Substitutions in a minibinder against RimI

The target was the ribosomal protein S18 acetylase RimI from Bacillaceae: MINNNMITPFGKKDEDLHSVAGLYCKTFIGDNYTSMDFENTVENINKHTSYEGFKGLKAKDESGTLIGFSYGYTSLLDQFYREKLAAQLTDQQQIEWLSDCFEFVELAVDTNIRRMGVGRKLHDRLLSEIDHDTSVLTTSVENNPAINLYISKGWEVIKENAAVISMDDVQVIMGKRIYL

The starting design was a 75-residue minibinder: MAASAGGPGSYYAFLKRRFREYLEEVEERLGRGDPKDVLDAFVEERKKKAVDDSSSELIDKFAPRMYEEMLEDLQ

The two are predicted to dock like this:
């Protein structure tokens, strides 16, 4: 087996935190992101690395350049996003999907990288390291490539048209059973 | 698939895109306005779409960064 990419853990006080934040900004905001966008992103990711059950992975190419990352954390009642997810779900769905849940929060791969399976590896490795019953994620209803990836990995749709934070930012809520 | 937009942190990116679109619309329709008034109107409209009070508070948290972007564009 030939491995041209290296996937390693990242977390609190990671030396590559700024590189991860830069990739986030480039991926989700665009090449014209500002220094304030970058600072906001660093603060947000750094906050998440302190959440209970945080697990993160970073991927580098052979030259040491960061080309991807993934992370999540344990879903807990005192978290902002857990409250938003629960509000979109029935009581039965909350019991089924949120009782012992890893929130799959971010998955990003550099757009200049060929489809070499880095995103699939970051996904599979992250989920292989958790012991939760389920995992839950959200993604935009318009993000068909991500939705297709997650379906191919055994995720199922829990709710198709979820107004998680804003009525006009419509999400799909998806779930996966880890130890089925 | 080259990239994935996901997770609870993506709202900032969404809000930023809507703000840039709003600035283009205002400039086309009304011409150059007072930056404070333009931001206040945007924030008011976004809060009408927020699903609850804590989501509205996120808009207040992010608004100063959008104001600073407006001021930088004026220089």
């Amino acid at each position: 087996m030939i491995n041209n990419n290296m996937i390693t853990p990242f977390g609190k006080k990671d030396e590559d935190l700024h590189s991860v934040a830069g990739l986030y900004c480039k991926t989700f905001i665009g090449d014209n992101y500002t220094s304030m966008d970058f600072e906001n992103t660093v603060e947000n990711i750094n906050k998440h690395t302190s959440y209970e059950g945080f697990k993160g992975l970073k991927a580098k190419d052979e030259s040491g350049t960061l080309i991807g990352f993934s992370y999540g954390y344990t879903s807990l009642l005192d978290q902002f996003y857990r409250e938003k997810l629960a509000a979109q779900l029935t009581d039965q769905q909350q019991i089924e999907w949120l009782s012992d849940c890893f929130e799959f929060v971010e998955l990003a791969v550099d757009t200049n990288i060929r489809r070499m399976g880095v995103g699939r590896k970051l996904h599979d490795r992250l989920l292989s390291e958790i012991d939760h019953d389920t995992s839950v994620l959200t993604t935009s209803v318009e993000n068909n490539p991500a939705i297709n990836l997650y379906i191919s990995k055994g995720w199922e749709v829990i709710k198709e048209n979820a107004a998680v934070i804003s009525m006009d930012d419509v999400q799909v809520i998806m779930g996966k059973r880890i130890y089925l | 698939m080259a990239a994935s937009a996901g997770g609870p942190g993506s709202y900032y990116a969404f809000l930023k895109r809507r703000f840039r679109e709003y600035l283009e619309e205002v400039e086309e329709r009304l011409g150059r306005g007072d930056p404070k008034d333009v931001l206040d109107a945007f924030v008011e409209e976004r809060k009408k779409k927020a699903v609850d009070d804590s989501s509205s508070e996120l808009i207040d948290k992010f608004a100063p960064r959008m104001y600073e972007e407006m001021l930088e564009d004026l220089q």

All structures and outcomes here were computed, and none were measured.

In trial 1, the A3→E + P8→S + V51→A + P64→A change seemed to hurt predicted binding badly, so the starting design remained the reference. Binder P8 had rested on target Y81, while V51 had lain along the target's A163–S166 loop, pairing backbones with I165. Shrinking both may have removed support, but the variant could not be placed reliably enough to tell.

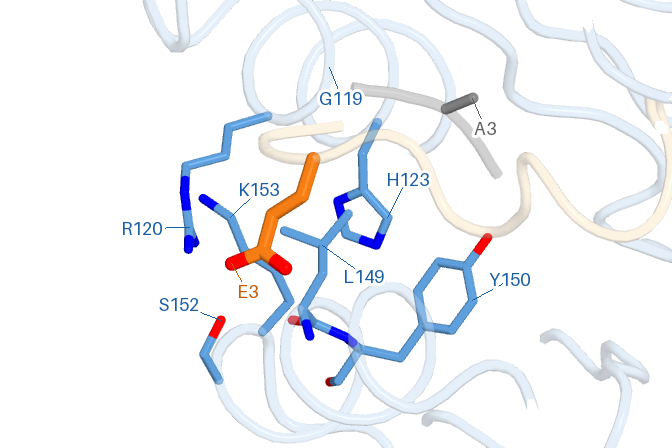
A3→E on the earlier pose near target R120, H123 and Y150, with the old side chain gray, the new one orange and target residues blue. Dashes in these pictures mark polar contacts in a single prediction; the text follows the consensus of the predictions, so the two can differ.

In trial 2, S54→Y + S55→R + E68→F made predicted binding much weaker and was dropped. The two serines in the binder's third helix had hydrogen-bonded to target K84 and the I165 backbone, and binder E68 had touched target M36. Bulky replacements for the serines may have crowded the site, though no dependable pose emerged.

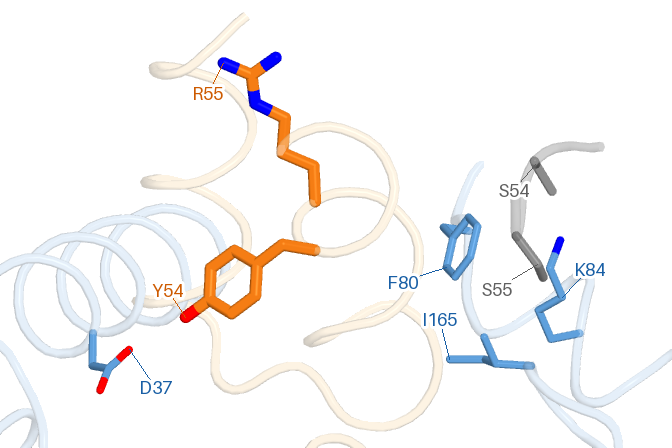
S54→Y and S55→R on the earlier pose, with target F80, K84 and I165.

In trial 3, the S4→F + S54→E + R65→F variant was predicted to perform better than the reference, and replaced it. In the binder's N-terminal loop, S4 had only grazed the target, whereas F4 settled against target L107, A146 and L149 and paired backbones with L107. Binder E54 turned a hydrogen bond to target K84 into a salt bridge, despite nearby target E83. Binder F65 gave up arginine's polar bonds but stayed against target M36 and N40. Any of these could have contributed.

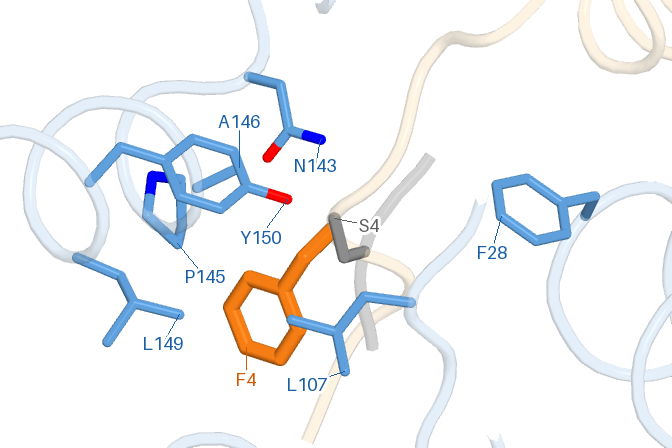
S4→F with target L107, A146, L149 and Y150.

In trial 4, A3→I + G6→K + Y12→W + R20→S came out as affinity-lowering in the prediction and was discarded. Binder G6 had hydrogen-bonded through its backbone to target T138; lysine lay against target Y81 and V105 instead, and binder F4 lost its backbone bond to target L107. That suggested a displaced loop. Binder I3, W12 and S20 also lost contacts, with target F28, I29 and N32 respectively.

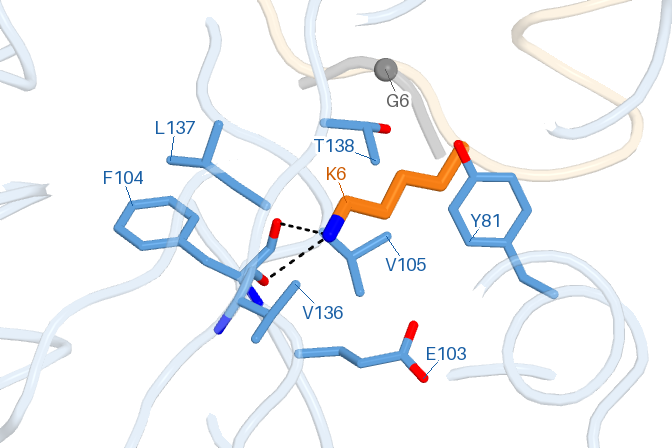
G6→K with target Y81, V105 and T138, the old binder laid onto the new pose.

In trial 5, introducing A5→S + Y11→F + Y12→M + E69→Q gave tighter predicted binding and a new reference. Binder S5 gained a hydrogen bond to the backbone of target V105, and Q69 removed a negative charge near target D37, both plausible benefits. Binder F11 kept tyrosine's contacts with target I165, S166 and D169. Binder M12 lost the hydrogen bond to target D37, which the design evidently could spare.

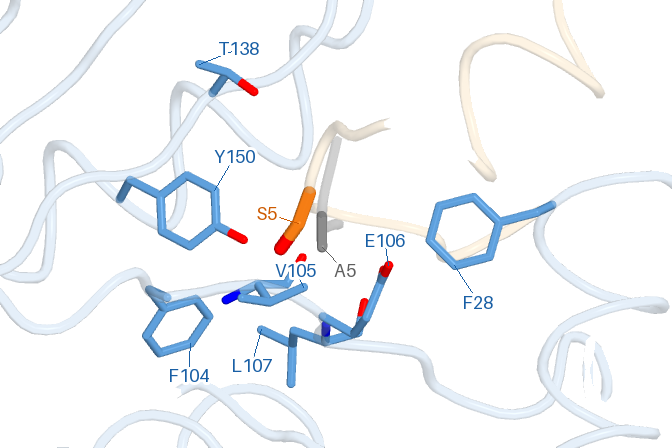
A5→S with target F28, V105 and E106.

For trial 6, the bottom line on F11→M + E54→Q + L58→Y was poorer predicted binding, and the reference stayed. Binder M11 reached only target I165, losing S166 and D169. Binder Q54 reduced the salt bridge with target K84 to a hydrogen bond, and Y58 kept target F80 but let go of I165. Together they probably loosened the hold on the target loop.

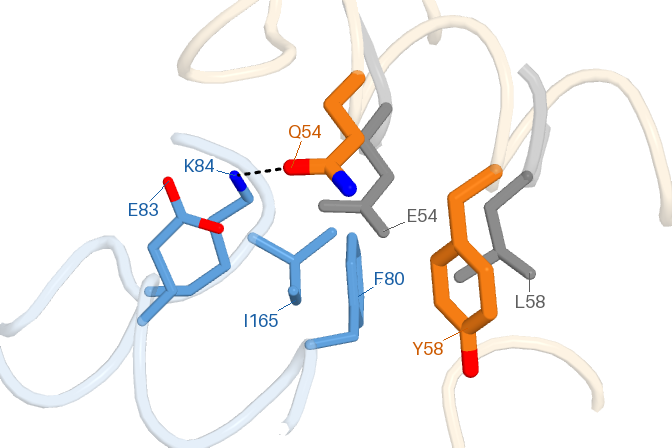
E54→Q and L58→Y with target F80, K84 and I165.

In trial 7, the F4→S + S5→A change seemed to do next to nothing to predicted binding and was not kept. The phenylalanine's contacts around target L107 vanished, but binder S4 hydrogen-bonded to target E106 and A5 paired its backbone with target V105 and T138. The loop apparently had a second, comparable way to sit.

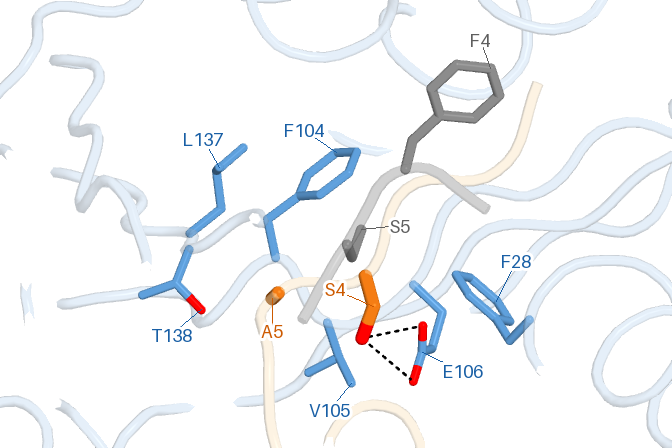
F4→S and S5→A with target V105, E106 and T138, the old binder laid onto the new pose.

In trial 8, P8→F + G9→L + E54→I + D73→T made predicted binding weaker and was set aside. In the binder's first helix, L9 gained contact with target Y24, T41 and N44, but F8 left proline's place on target F80 and Y81 for N44. Binder I54 could not form the salt bridge to target K84, and T73 lost a hydrogen bond to target N32. These losses may have masked a benefit at position 9.

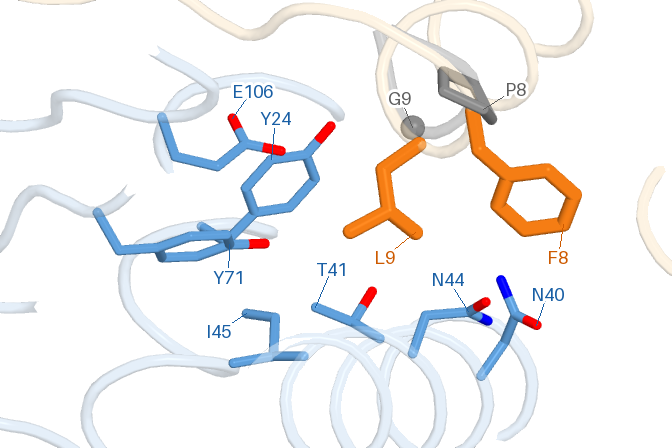
P8→F and G9→L with target Y24, T41 and N44.

In trial 9, the G9→S + S10→G + S55→A variant outperformed the reference in the prediction and took its place. Binder G9 had only brushed target Y24; serine leaned on it, bonded to it through the backbone and hydrogen-bonded to target N44. This was the likeliest source of the gain, since binder G10 still only skimmed target Y24 and A55 stayed on target I165.

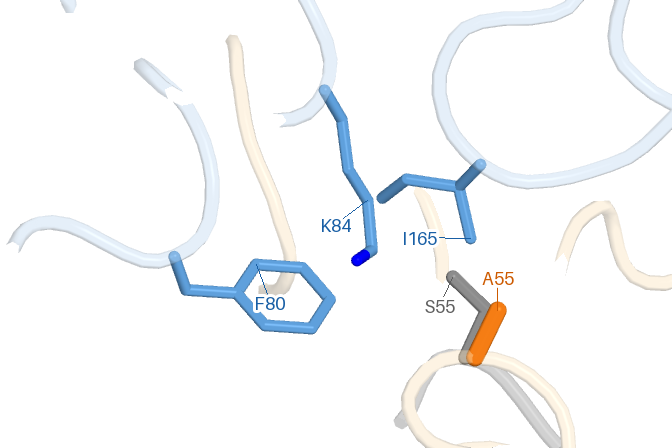
S55→A with target F80, K84 and I165.

In trial 10, G7→S + S9→M was predicted to be affinity-enhancing and became the reference. Binder S7 added a hydrogen bond to target E106, where glycine had offered little. Binder M9 traded serine's hydrogen bond to target N44 for broader contact with target Y24, T41, N44 and I45. A flexible, nonpolar side chain plausibly filled that space better, though neither substitution was tested alone.

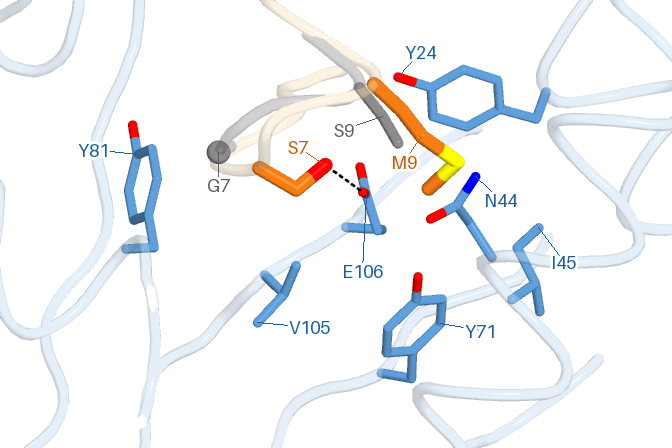
G7→S and S9→M with target Y24, N44, I45 and E106.

In trial 11, introducing F11→D + A13→Y + V51→H gave far looser predicted binding, and the reference held. With no trustworthy pose, the old contacts were the only clues. Binder F11 had touched target D169, which would likely repel aspartate. Binder A13 against target F28, and V51 against target K84 and the A163–S166 loop, may have lacked room for rings.

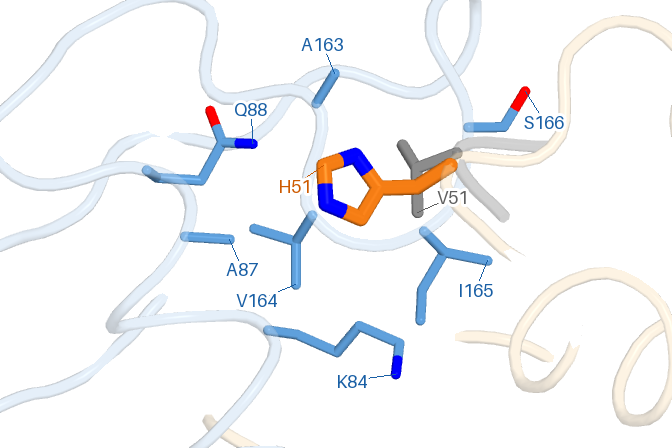
V51→H with target K84, V164, I165 and S166.

For trial 12, the bottom line on A3→Q + R17→Y + R46→D was much poorer predicted binding, so it was dropped. In the binder's second helix, R46 had formed a salt bridge with target D168; aspartate put like charges together, and a new bridge from binder K49 apparently did not compensate. Binder Q3 also lost alanine's hold on target F28 and N143, while position 17 made no lasting contact either way.

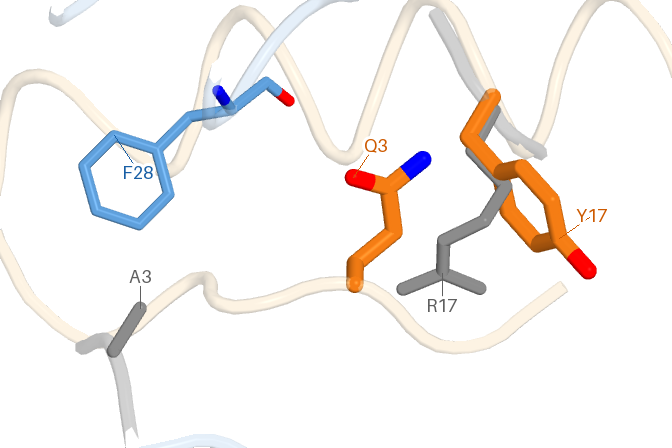
A3→Q and R17→Y with target F28, the old binder laid onto the new pose.

In trial 13, the A2→M + F14→L + K16→F + E54→I change seemed to hurt predicted binding severely and was discarded. It removed the salt bridges from binder K16 to target D37 and from binder E54 to target K84, along with the ring that had rested on target D168 and D169. Binder A2 had touched target A146. The variant's placement was too uncertain to single out a cause.

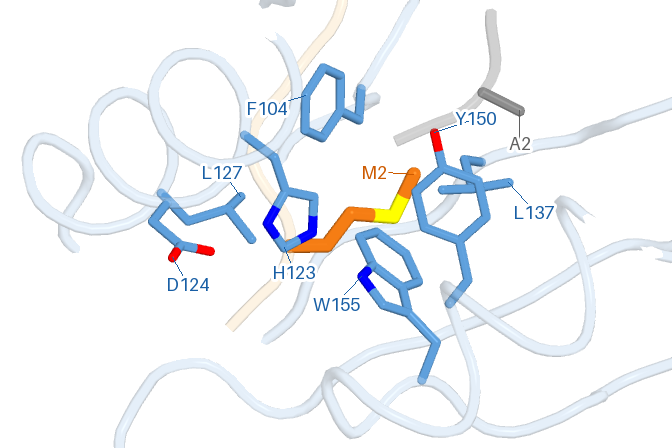
A2→M on the earlier pose, with target H123, L137 and Y150.

In trial 14, F14→W + R46→K left predicted binding about the same, and the reference stayed. Binder W14 still covered target D168 and D169, adding a hydrogen bond to D169, while K46 preserved the salt bridge to target D168. Keeping a ring and a positive charge appeared to be enough.

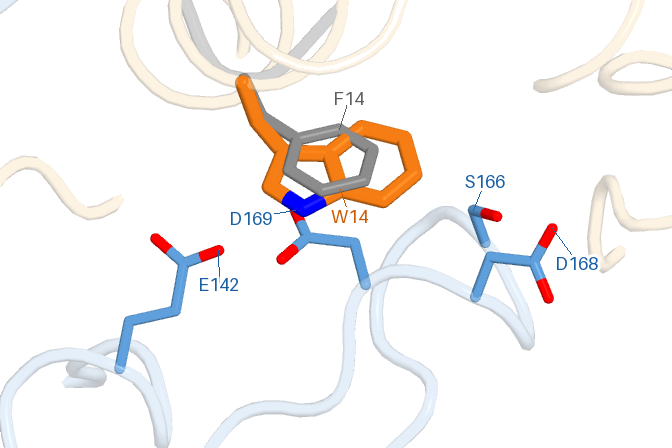
F14→W with target S166, D168 and D169.

In trial 15, the S5→K + M9→N + F65→R variant was predicted to perform far worse than the reference and was not kept. Binder K5 lost serine's hydrogen bonds to target Y24 and E106. Binder N9 hydrogen-bonded to target N44 but no longer reached T41 or I45, and R65 exchanged contact with target D37 for a hydrogen bond to N40. The new polar bonds seemed a poor return for the lost fit.

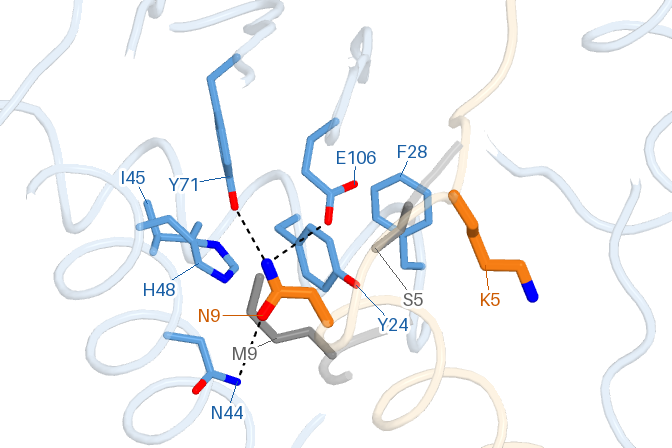
S5→K and M9→N with target Y24, N44, I45 and E106.

In trial 16, A2→M + V51→A + F65→Q was predicted to be affinity-lowering and was set aside. Binder M2 moved against target G119, R120 and H123, but binder M1 lost those same contacts. Binder A51 kept its backbone pairing with target I165 while losing the surrounding residues, a likely cost. Binder Q65 gained hydrogen bonds to target D37 and N40 without rescuing the variant.

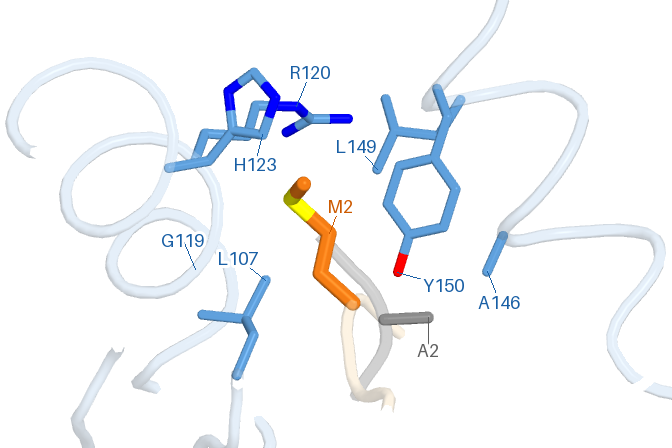
A2→M with target G119, R120, H123 and Y150.

In trial 17, introducing F4→S + S5→A + F14→Q gave far looser predicted binding, leaving the reference unchanged. Binder S4 lost the ring's contacts with the target's F104–L107 strand, A5 lost the hydrogen bonds to target Y24 and E106, and Q14 lost target D168. The first two substitutions had been neutral in trial 7, so either Q14 was costly or the reference had since come to depend on F4 and S5.

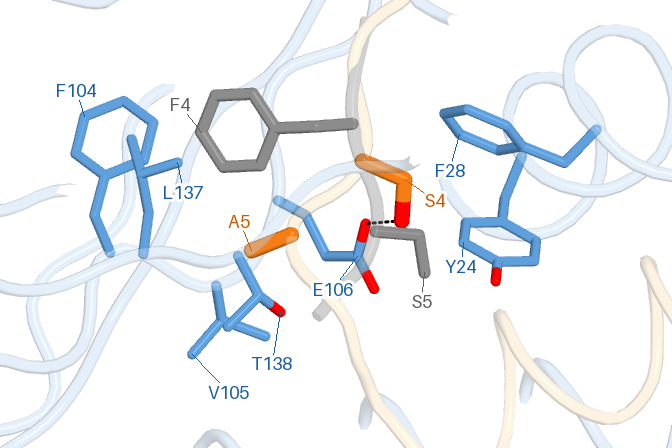
F4→S and S5→A with target Y24, V105, E106 and L137.

The best design came from trial 10, carried the substitutions of trials 3, 5 and 9 as updated there, and was predicted to bind far better than the start: MAAFSGSPMGFMAFLKRRFREYLEEVEERLGRGDPKDVLDAFVEERKKKAVDDEASELIDKFAPFMYEQMLEDLQ

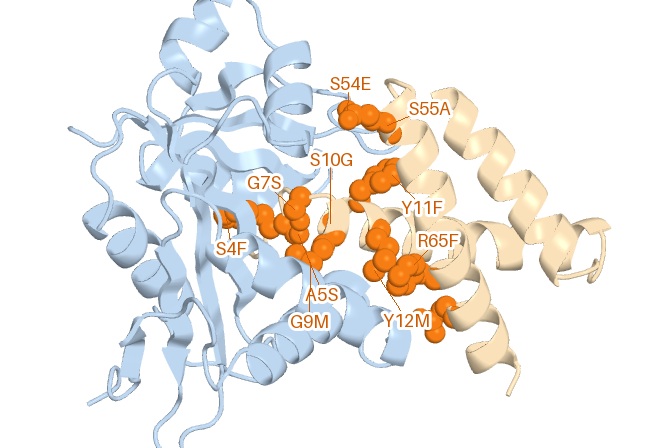
The final complex, with the target pale blue, the binder pale orange and side chains that differ from the start as orange spheres.

Since substitutions always came in groups, preferences at single positions remained inferences. The predictions favored a binder N-terminal loop lying along the target's F104–L107 strand, with phenylalanine at position 4, glycine at 6, and small hydroxyl side chains at 5 and 7 to reach target E106. They also favored methionine at binder position 9, against target Y24 and I45, and phenylalanine at 65, over target M36.

Along the target's A163–D169 loop, the favored binder residues were aromatics at 11 and 14, valine at 51, a small side chain at 55 and leucine at 58. Favored charges complemented the target: positive at binder 16 and 46 for target D37 and D168, and negative at binder 54 for target K84. The things to avoid, by these predictions, were long side chains at binder positions 3, 5 and 6, acids facing target D168 or D169, and giving up close nonpolar contact just to add a hydrogen bond.